# Redesigning a minibinder against a glutamine N5-methyltransferase

The target was the glutamine N5-methyltransferase of Bifidobacterium pseudolongum.

Target sequence: MKRSSEIVVLKIRDEVPLDHPEEDANSPGRMRTVIGWGPELAEFERVSPHWAHEEVWHRSNGWRVLDPGRAVSCELALVVDPEERVRCVAKVMGVMKRDLDERVSVIGPVEDDKYLPWYGKKVRLNRSKNSVTYIDAKDVIPPDKLDPGADSISVPKAA

Starting binder sequence: MDRVVEFLERLIEFFKKEFGPKSRSVRILELILKLYLRNPLSVEEVREILASSDFNGYQFRLSRE

A model of the two together, with the target as the first chain:
């Protein structure tokens, strides 16, 4: 069975502390205490990009309402901020579903070498209000073909 | 590192923290990893075992590749 042509997109909101810390399935022993994107993390992205990308992933990879079969078929996950800008790219190795509430964590490493040209760029999403959505990889420009001056990773729409 | 090995090691680490190093889930996951490394289990067999088993209220799916 082959991988889907879709990319799973995880939307994050403005930064907010969690009332109860939760385990990050990608980093056991490192509790998630904050979710979302904010000015301090944006400042860290400028100073120490890799650490900021890992922190975004730590905040965002779970525990989410999503279809595990659809997500696990994707090669990549994107995390996007409220301006629809790419804040993390991760490879999808698998998913973990928690029976208690049916919520899912996406398991895999941050990818910020090959896909670094995508970071900070806009991506065109569908009109879904859900915090998890999907885009087709054919609608995204590969990182090695993206013009360095581009503000978007999305393939221009046909007229 | 082999992606199946990396995935299983992440699961093992999670379950050691959550349920302890001598828990049933850790023992089973470590056995799966051992069998995979010694090459009696294929990737597809690992995927099937993980998808069809319950690990202390968690379920796993391993991606292709």
């Amino acid at each position: 069975m082959k991988r889907s042509s879709e990319i799973v997109v995880l939307k994050i909101r403005d930064e907010v502390p969690l009332d109860h810390p939760e385990e990050d399935a990608n980093s056991p022993g490192r509790m998630r205490t904050v979710i979302g994107w904010g000015p301090e993390l944006a400042e860290f992205e400028r100073v120490s990009p890799h650490w900021a990308h890992e922190e975004v992933w730590h905040r965002s990879n779970g525990w989410r309402v999503l279809d595990p079969g659809r997500a696990v078929s994707c090669e990549l996950a994107l995390v996007v901020d409220p301006e629809e800008r790419v804040r993390c790219v991760a490879k999808v190795m698998g998913v973990m579903k928690r029976d208690l509430d049916e919520r899912v964590s996406v398991i895999g490493p941050v990818e910020d070498d090959k896909y670094l040209p995508w970071y900070g760029k806009k991506v065109r999403l569908n009109r879904s209000k859900n915090s998890v959505t999907y885009i087709d990889a054919k609608d995204v420009i590969p990182p090695d073909k993206l013009d360095p001056g581009a503000d978007s990773i999305s393939v221009p729409k046909a007229a | 590192m082999d992606r199946v090995v990396e995935f299983l090691e992440r699961l093992i680490e999670f379950f050691k923290k959550e349920f302890g190093p001598k828990s049933r889930s850790v023992r089973i996951l470590e056995l799966i990893l051992k069998l995979y490394l010694r090459n009696p289990l294929s990737v597809e067999e690992v995927r099937e075992i993980l998808a069809s088993s319950d690990f202390n209220g968690y379920q796993f799916r391993l991606s292709r590749e």

All structures and binding outcomes described here were predicted by computation, and none was measured in an experiment.

## Round 1

The binder was changed from E to M at position 6 and F to W at position 7, both in its first helix. E6 had rested against target M93, and F7 against target M93, G94 and I107. The predicted verdict was reduced binding, so the starting design was kept. The variant could not be placed reliably on the target. Tryptophan may have been too bulky, although either change could have been responsible.

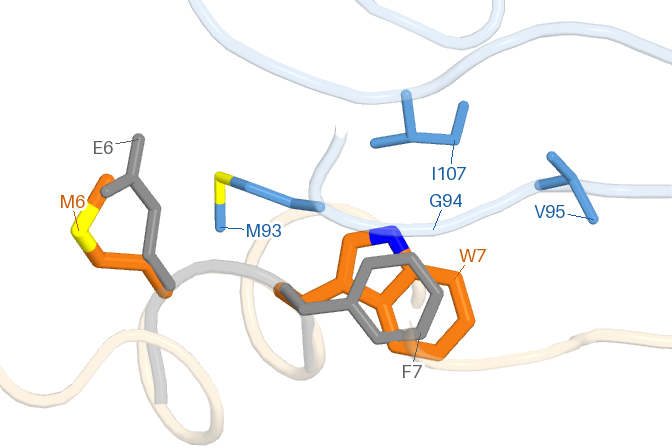
F to W at position 7 and E to M at position 6, with old side chains in gray, new ones in orange, and target M93, G94, V95 and I107 in blue. Here and below, any dashes link polar atoms that lie close in one sampled model; the text goes by what most predictions agree on, which may be fewer bonds.

## Round 2

Two loop residues changed, G to W at position 57 and R to Y at position 64. G57 had shared a backbone hydrogen bond with target D99, and R64 had hydrogen-bonded to target M1 and R3. The pair was flagged as probably much looser than the starting design. No dependable binding geometry emerged. Glycine permits backbone conformations that larger residues resist, which may have mattered here.

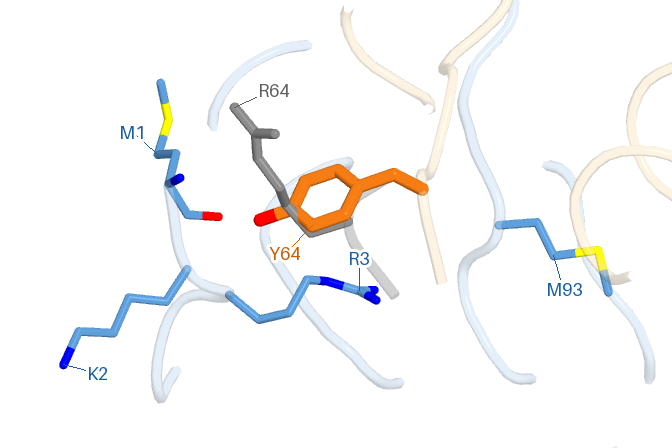
R to Y at position 64, overlaid on the earlier pose near target M1, K2, R3 and M93.

## Round 3

The only change was E to R at position 18, in the first helix, where the glutamate had lain near the similarly charged target E23. The modelled interface was likely worse than the starting one. Reversing the charge might have been expected to relieve repulsion, but no trustworthy complex was obtained, and the contacts did not explain the loss.

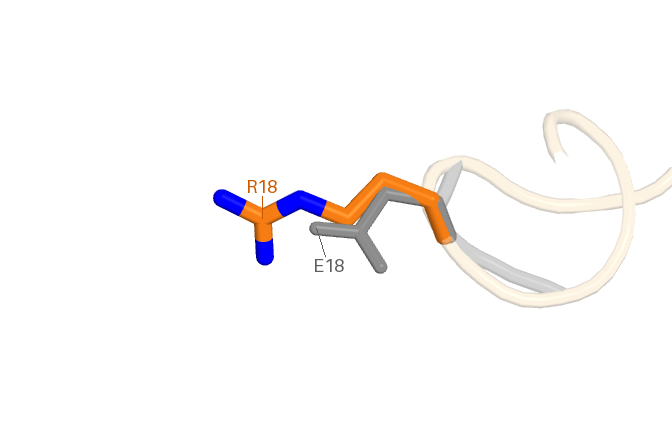
E to R at position 18, overlaid on the earlier pose, with no target residue near enough to draw.

## Round 4

This round combined G to Y at position 57, Y to W at position 58 and R to N at position 64. Y58, in the binder's strand, had lain against target W63, M96 and R98, while G57 had bonded to target D99 and R64 to target M1 and R3. The computed verdict was greatly reduced binding. The binder's placement was uncertain, and the loss could not be assigned to any one change.

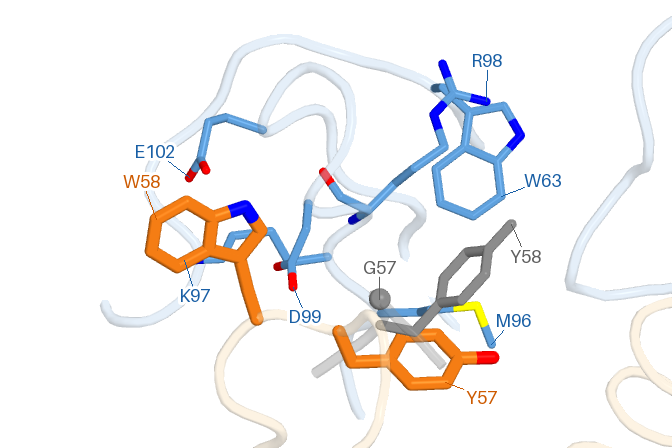
Y to W at position 58 and G to Y at position 57, overlaid on the earlier pose beside target W63, M96, R98 and D99.

## Round 5

The changes were E to K at position 6, F to Y at position 7 and Y to N at position 58. The two helix residues had shared target M93, and Y58 had covered target W63, M96 and R98. The prediction flagged the set as probably looser than the starting design. No convincing pose was found. Small, polar asparagine may have been a poor substitute for an aromatic ring, though it was not tested alone.

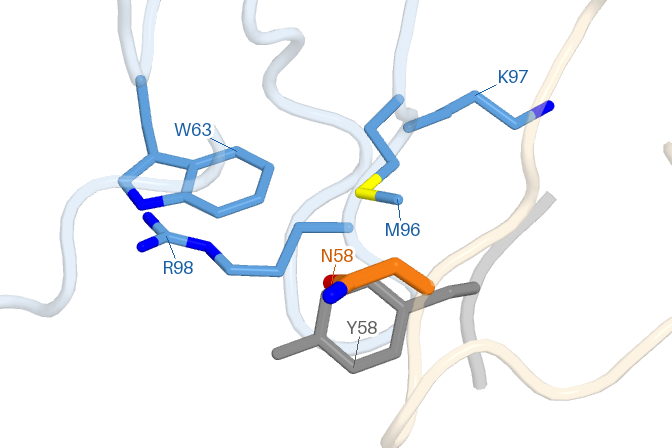
Y to N at position 58, with target W63, M96, K97 and R98.

## Round 6

The first helix received E to A at position 6 and R to S at position 10, and the strand received F to L at position 60. E6 had touched target M93, R10 had hydrogen-bonded to target N26, and F60 had leaned on target M96. The predicted interface was likely better than the starting one, and all three changes were carried forward.

A6 and L60 kept the same partners, while S10 only grazed target A25, P28 and I107. Elsewhere, binder F15 gained contact with target M96, and binder Q59 settled against target K97. Smaller side chains may have let the surfaces fit more closely, but no single change could be credited.

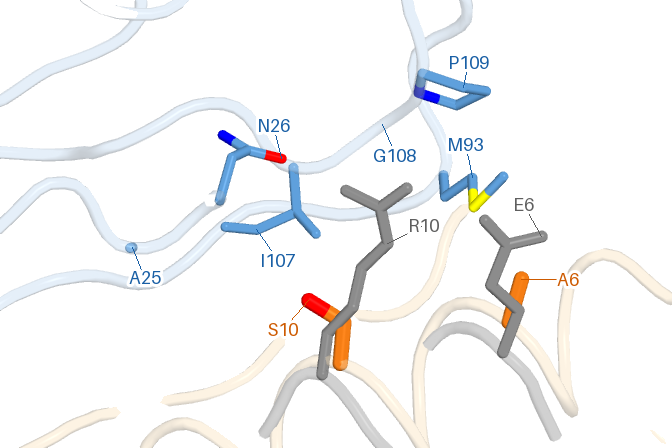
R to S at position 10 and E to A at position 6, near target A25, N26, M93 and I107.

## Round 7

The change was S to V at position 63, in the loop after the strand. S63 had touched target M93, paired with its backbone, and made further hydrogen bonds to the backbone of target V92 and M93. The verdict was reduced predicted binding relative to the best design so far, and the new contacts could not be established. Valine branches close to the backbone and has no side-chain hydrogen bond donor, and either property could have hurt.

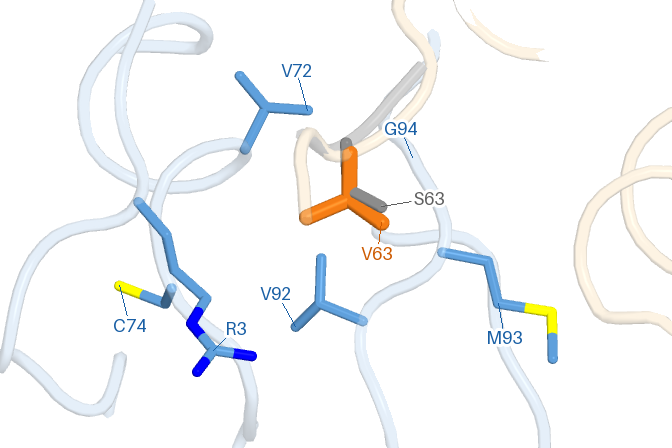
S to V at position 63, among target V72, C74, V92 and M93.

## Round 8

This variant carried R to Y at position 3, E to H at position 18 and L to S at position 62. In the first helix, binder R3 had brushed target M93 and E18 had sat near target E23. In the strand, L62 had lightly touched target V72, M93 and G94. It was flagged as probably far looser than the best design so far. No reliable arrangement emerged, and such modest original contacts did not explain so large a loss.

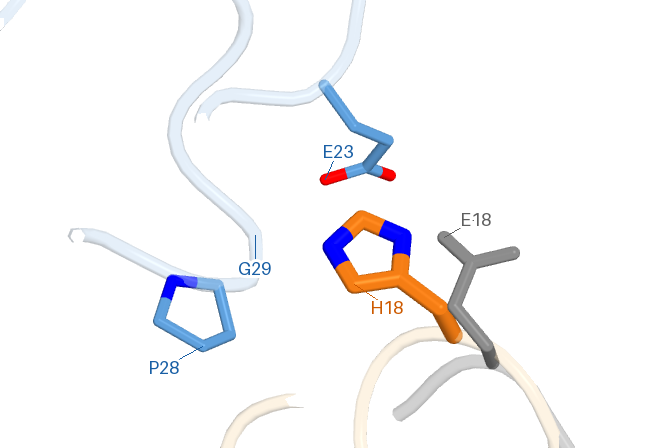
E to H at position 18, overlaid on the earlier pose near target E23, P28 and G29.

## Round 9

The changes were F to I at position 7, K to Y at position 17 and Y to I at position 58. F7 had covered target M93, G94 and I107, K17 in the same helix had met target G29, and Y58 had met target W63, M96 and R98. The computed interface was likely much worse than that of the best design so far. The binding mode was unresolved, but isoleucines may have failed to replace the broad faces of two rings.

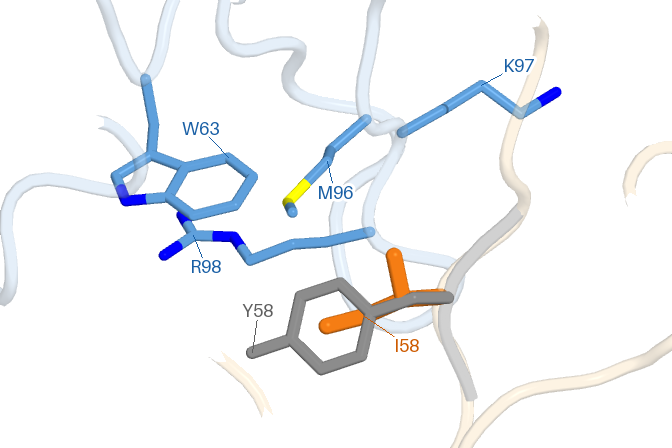
Y to I at position 58, beside target W63, M96, K97 and R98.

## Round 10

Next came S to F at position 10 and L to W at position 60. S10 had skimmed target A25, P28 and I107, and L60 had rested on target M96. The modelled verdict was sharply reduced binding, with no well-defined complex. Crowding was a plausible cause, since both positions had become smaller in the favorable combination of round 6.

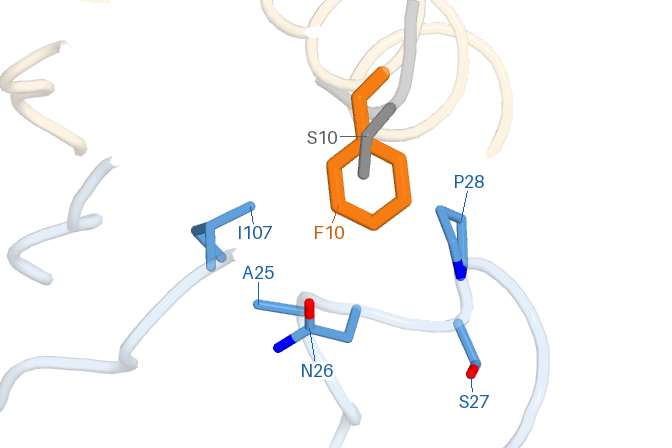
S to F at position 10, near target A25, N26, P28 and I107.

## Round 11

This round paired E to W at position 13 with Y to E at position 58. E13, in the first helix, had touched target P28, and Y58 had lain across target W63, M96 and R98. The pair was flagged as probably much looser than the best design so far. The binder could not be positioned with confidence. Glutamate may have suited the nonpolar target W63 and M96 poorly, despite the positive target R98 nearby.

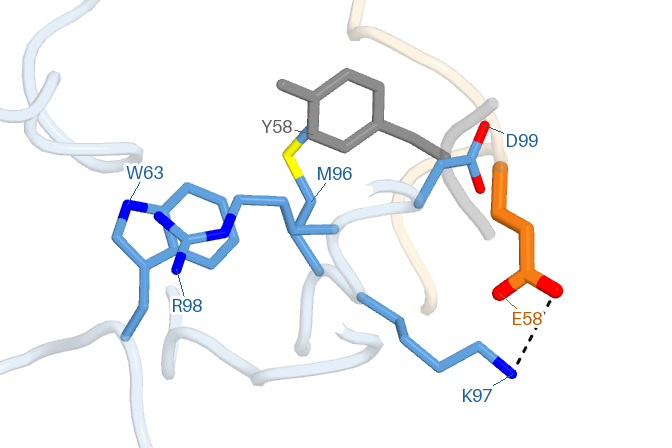
Y to E at position 58, with target W63, M96, R98 and D99.

## Round 12

The changes were Y to R at position 58, S to R at position 63 and E to Q at position 65. Y58 had occupied the patch around target W63, S63 had bonded to target V92 and M93, and the terminal E65 had just reached target R3. The predicted interface was likely far worse than that of the best design so far, and no credible pose was available. Losing the ring at position 58 was one possible cause, but the effects were not separated.

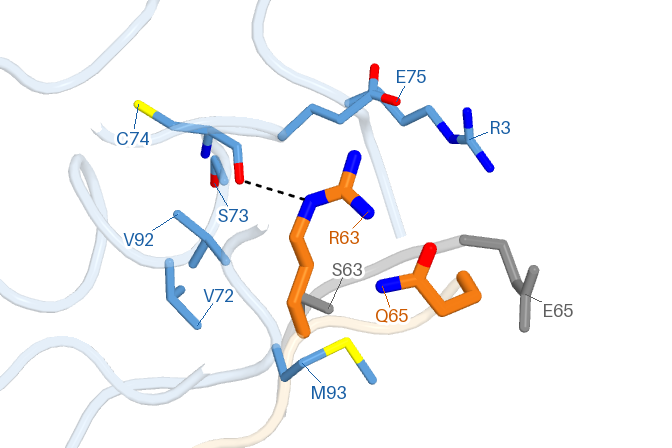
S to R at position 63 and E to Q at position 65, near target R3, E75, V92 and M93.

## Round 13

This variant combined L to M at position 60, S to D at position 63 and E to D at position 65. L60 had contacted target M96, S63 target V92 and M93, and E65, faintly, target R3. The computed verdict was greatly reduced binding, and the geometry remained uncertain. Aspartate's charged side chain cannot donate a hydrogen bond to a backbone carbonyl, which may have counted against it at position 63.

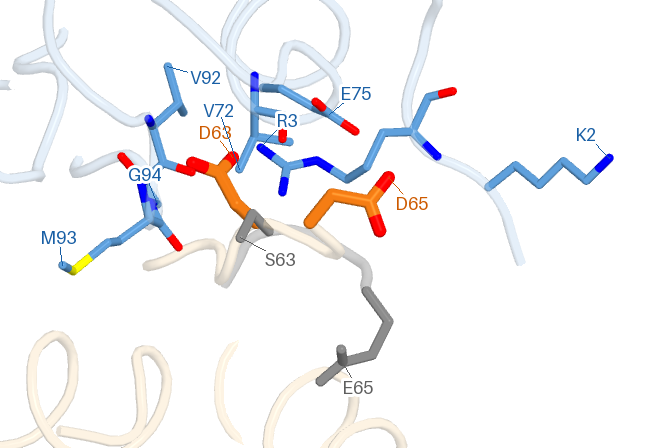
S to D at position 63 and E to D at position 65, overlaid on the earlier pose near target R3, E75, V92 and M93.

## Round 14

The changes were F to L at position 7 and L to V at position 62. F7 had pressed against target M93, G94 and I107, while L62 had grazed target V72, M93 and G94. The prediction flagged them as probably looser than the best design so far. Both new residues kept the same partners, and binder R3 gained a hydrogen bond to the backbone of target V92. The contacts did not explain the decline, though the smaller side chains may have filled the space less well.

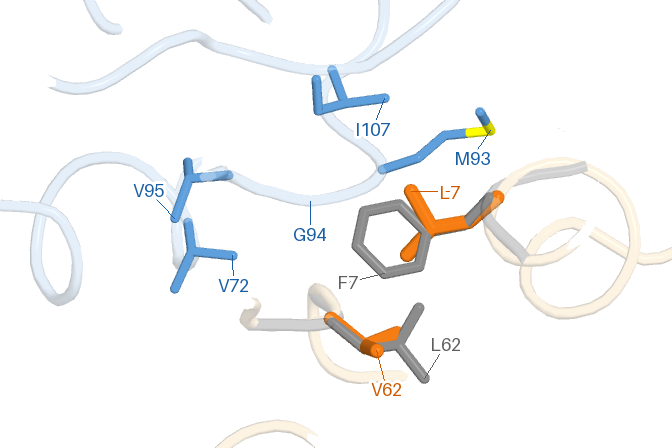
F to L at position 7 and L to V at position 62, against target V72, M93, G94 and I107.

## Round 15

The single change was R to Y at position 61, in the strand. R61 had lain against target P68, V72 and V95 and shared a backbone hydrogen bond with that last residue. The modelled interface was likely far better than that of the best design so far, and Y61 was carried forward.

Tyrosine kept the same partners and the same backbone bond. Because proline and valine are nonpolar, a fairly rigid ring probably suited this patch better than a flexible, charged arginine. The gain appeared to come from the quality of an existing contact.

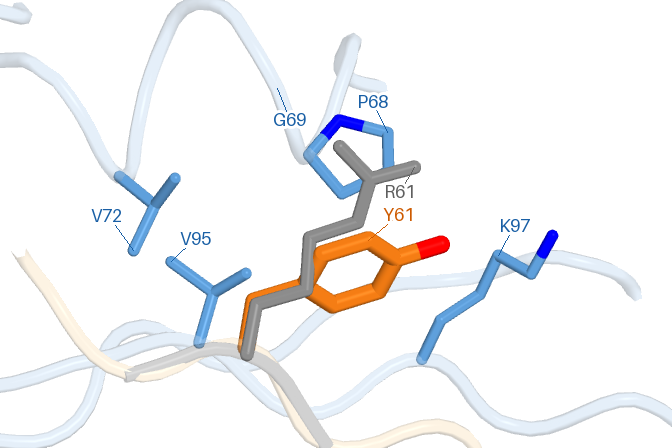
R to Y at position 61, beside target P68, V72 and V95.

## Round 16

This round introduced R to F at position 3, K to H at position 17 and S to R at position 63. Binder R3 had rested on target M93, K17 had touched target P28 and G29, and S63 had bonded to the backbone of target M93. The predicted verdict was improved binding, and all three changes were kept.

F3 stayed on target M93. H17 kept the lysine's partners and added hydrogen bonds to target E23 and the backbone of target G29. R63 retained the backbone pairing, lay along target V92 and M93, and bonded to the backbone of target V92. Binder R64 exchanged its packing against target M1 for a backbone bond with target V72, while binder E13 and Y61 lost contact with target P28 and V72, respectively.

The new bonds may have helped, although no change was isolated. R63 had also appeared in round 12, so a poor combination had not ruled out each of its members.

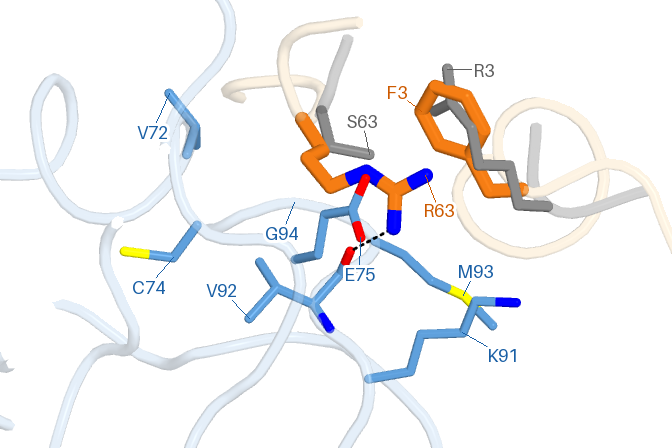
S to R at position 63 and R to F at position 3, near target V72, E75, V92 and M93.

## Round 17

The changes were A to E at position 6, restoring the original residue, and L to R at position 31, in the second helix. A6 had touched target M93, and L31 had made no lasting target contact. The computed interface was likely better than that of the best design so far, and both changes were carried forward.

E6 still touched target M93, and R31 found no steady partner on the target. Binder D54 no longer lay close to target D99, which may have eased repulsion, but contacts at the changed positions did not explain the gain.

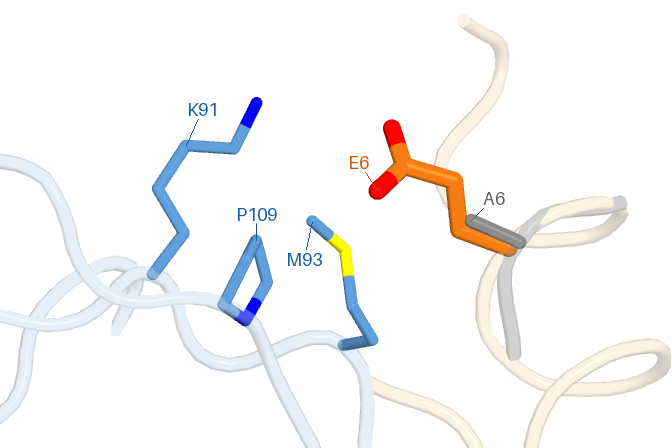
A to E at position 6, with target K91, M93 and P109.

## Round 18

The change was F to Y at position 14, in the first helix, where the ring had met target A25 and M96. It was flagged as probably indistinguishable from the best design so far, and F14 was retained. Y14 kept both partners and added target P28, binder L11 reached target I107, and binder D54 again approached target D99. The hydroxyl seemed to be tolerated without net benefit.

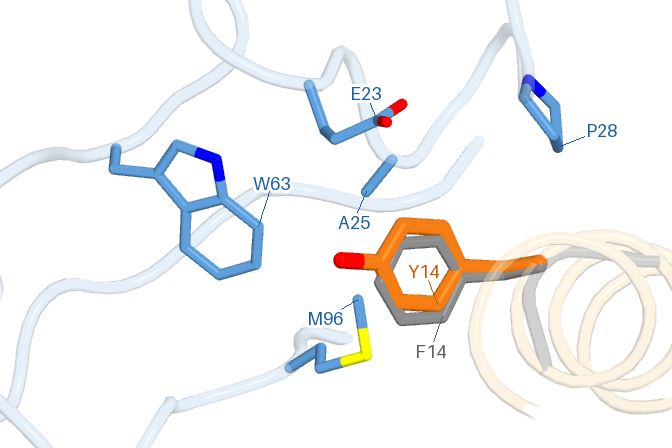
F to Y at position 14, among target A25, P28, W63 and M96.

## Round 19

The change was L to Y at position 11, a first-helix residue that had rested on target M96. The predicted verdict was greatly reduced binding, and L11 was retained.

Y11 touched target M96 and I107 and bonded to the backbone of target V95, and binder Y61 regained target V72. However, binder F7, R63 and R64 lost their packing against target I107, E75 and V72, respectively, and binder D54 moved near target D99. The larger ring probably made its contacts at the expense of the surrounding fit.

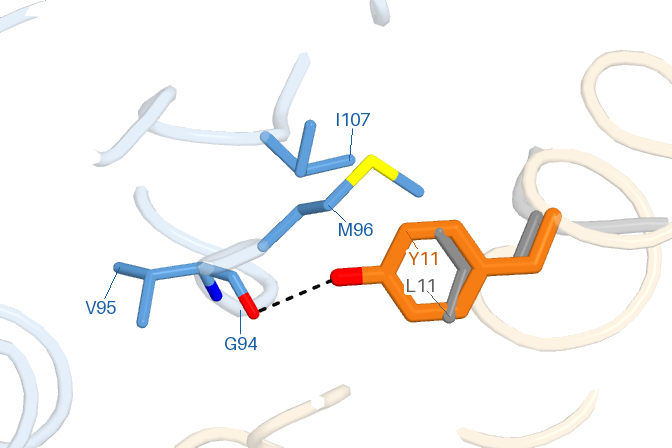
L to Y at position 11, beside target G94, V95, M96 and I107.

## The resulting design

The best design overall came from round 17 and was predicted to bind far better than the start, with a confidently modelled interface. It differed from the starting binder by carrying F3, S10, H17, R31, L60, Y61 and R63.

Final binder sequence: MDFVVEFLESLIEFFKHEFGPKSRSVRILERILKLYLRNPLSVEEVREILASSDFNGYQLYLRRE

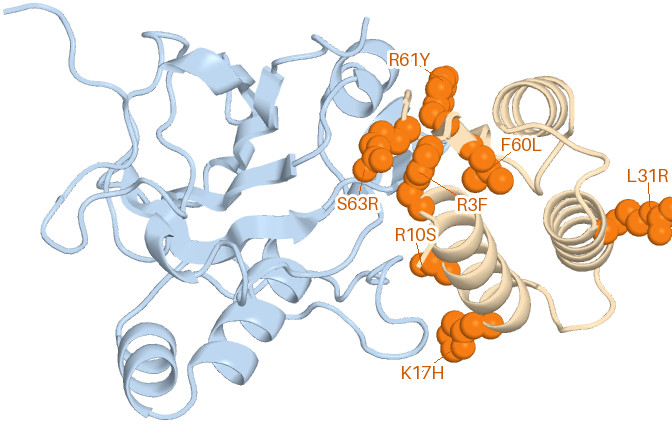
The whole final complex, with the target in pale blue, the binder in pale orange and side chains that differ from the start as orange spheres.

## What the target wants from a binder

The predictions favored a binder strand and flanking loops paired with the target's backbone, joining binder G57, Q59, Y61 and R63 to target D99, K97, V95 and M93, respectively. The clearest side-chain preference was tyrosine over arginine at position 61, against the nonpolar target P68 and V95.

Hydrophobic packing surrounded this pairing. Binder L11, F14, F15, Y58 and L60 gathered around target M96, while binder F7 covered target M93, G94 and I107. Position 14 accepted either phenylalanine or tyrosine. At the edges, the favored designs carried hydrogen bond donors, with histidine at position 17 and serine or arginine at position 63.

The predictions argued against tyrosine at position 11, arginine at position 18 and valine at position 63, each tested alone. Every variant that replaced F7, G57 or Y58 also fared worse, as did the one with large rings at positions 10 and 60, although that evidence came only from combined changes. Overall, the predictions favored preserving the backbone pairing and matching the chemistry of existing contacts over adding bulk around target M96.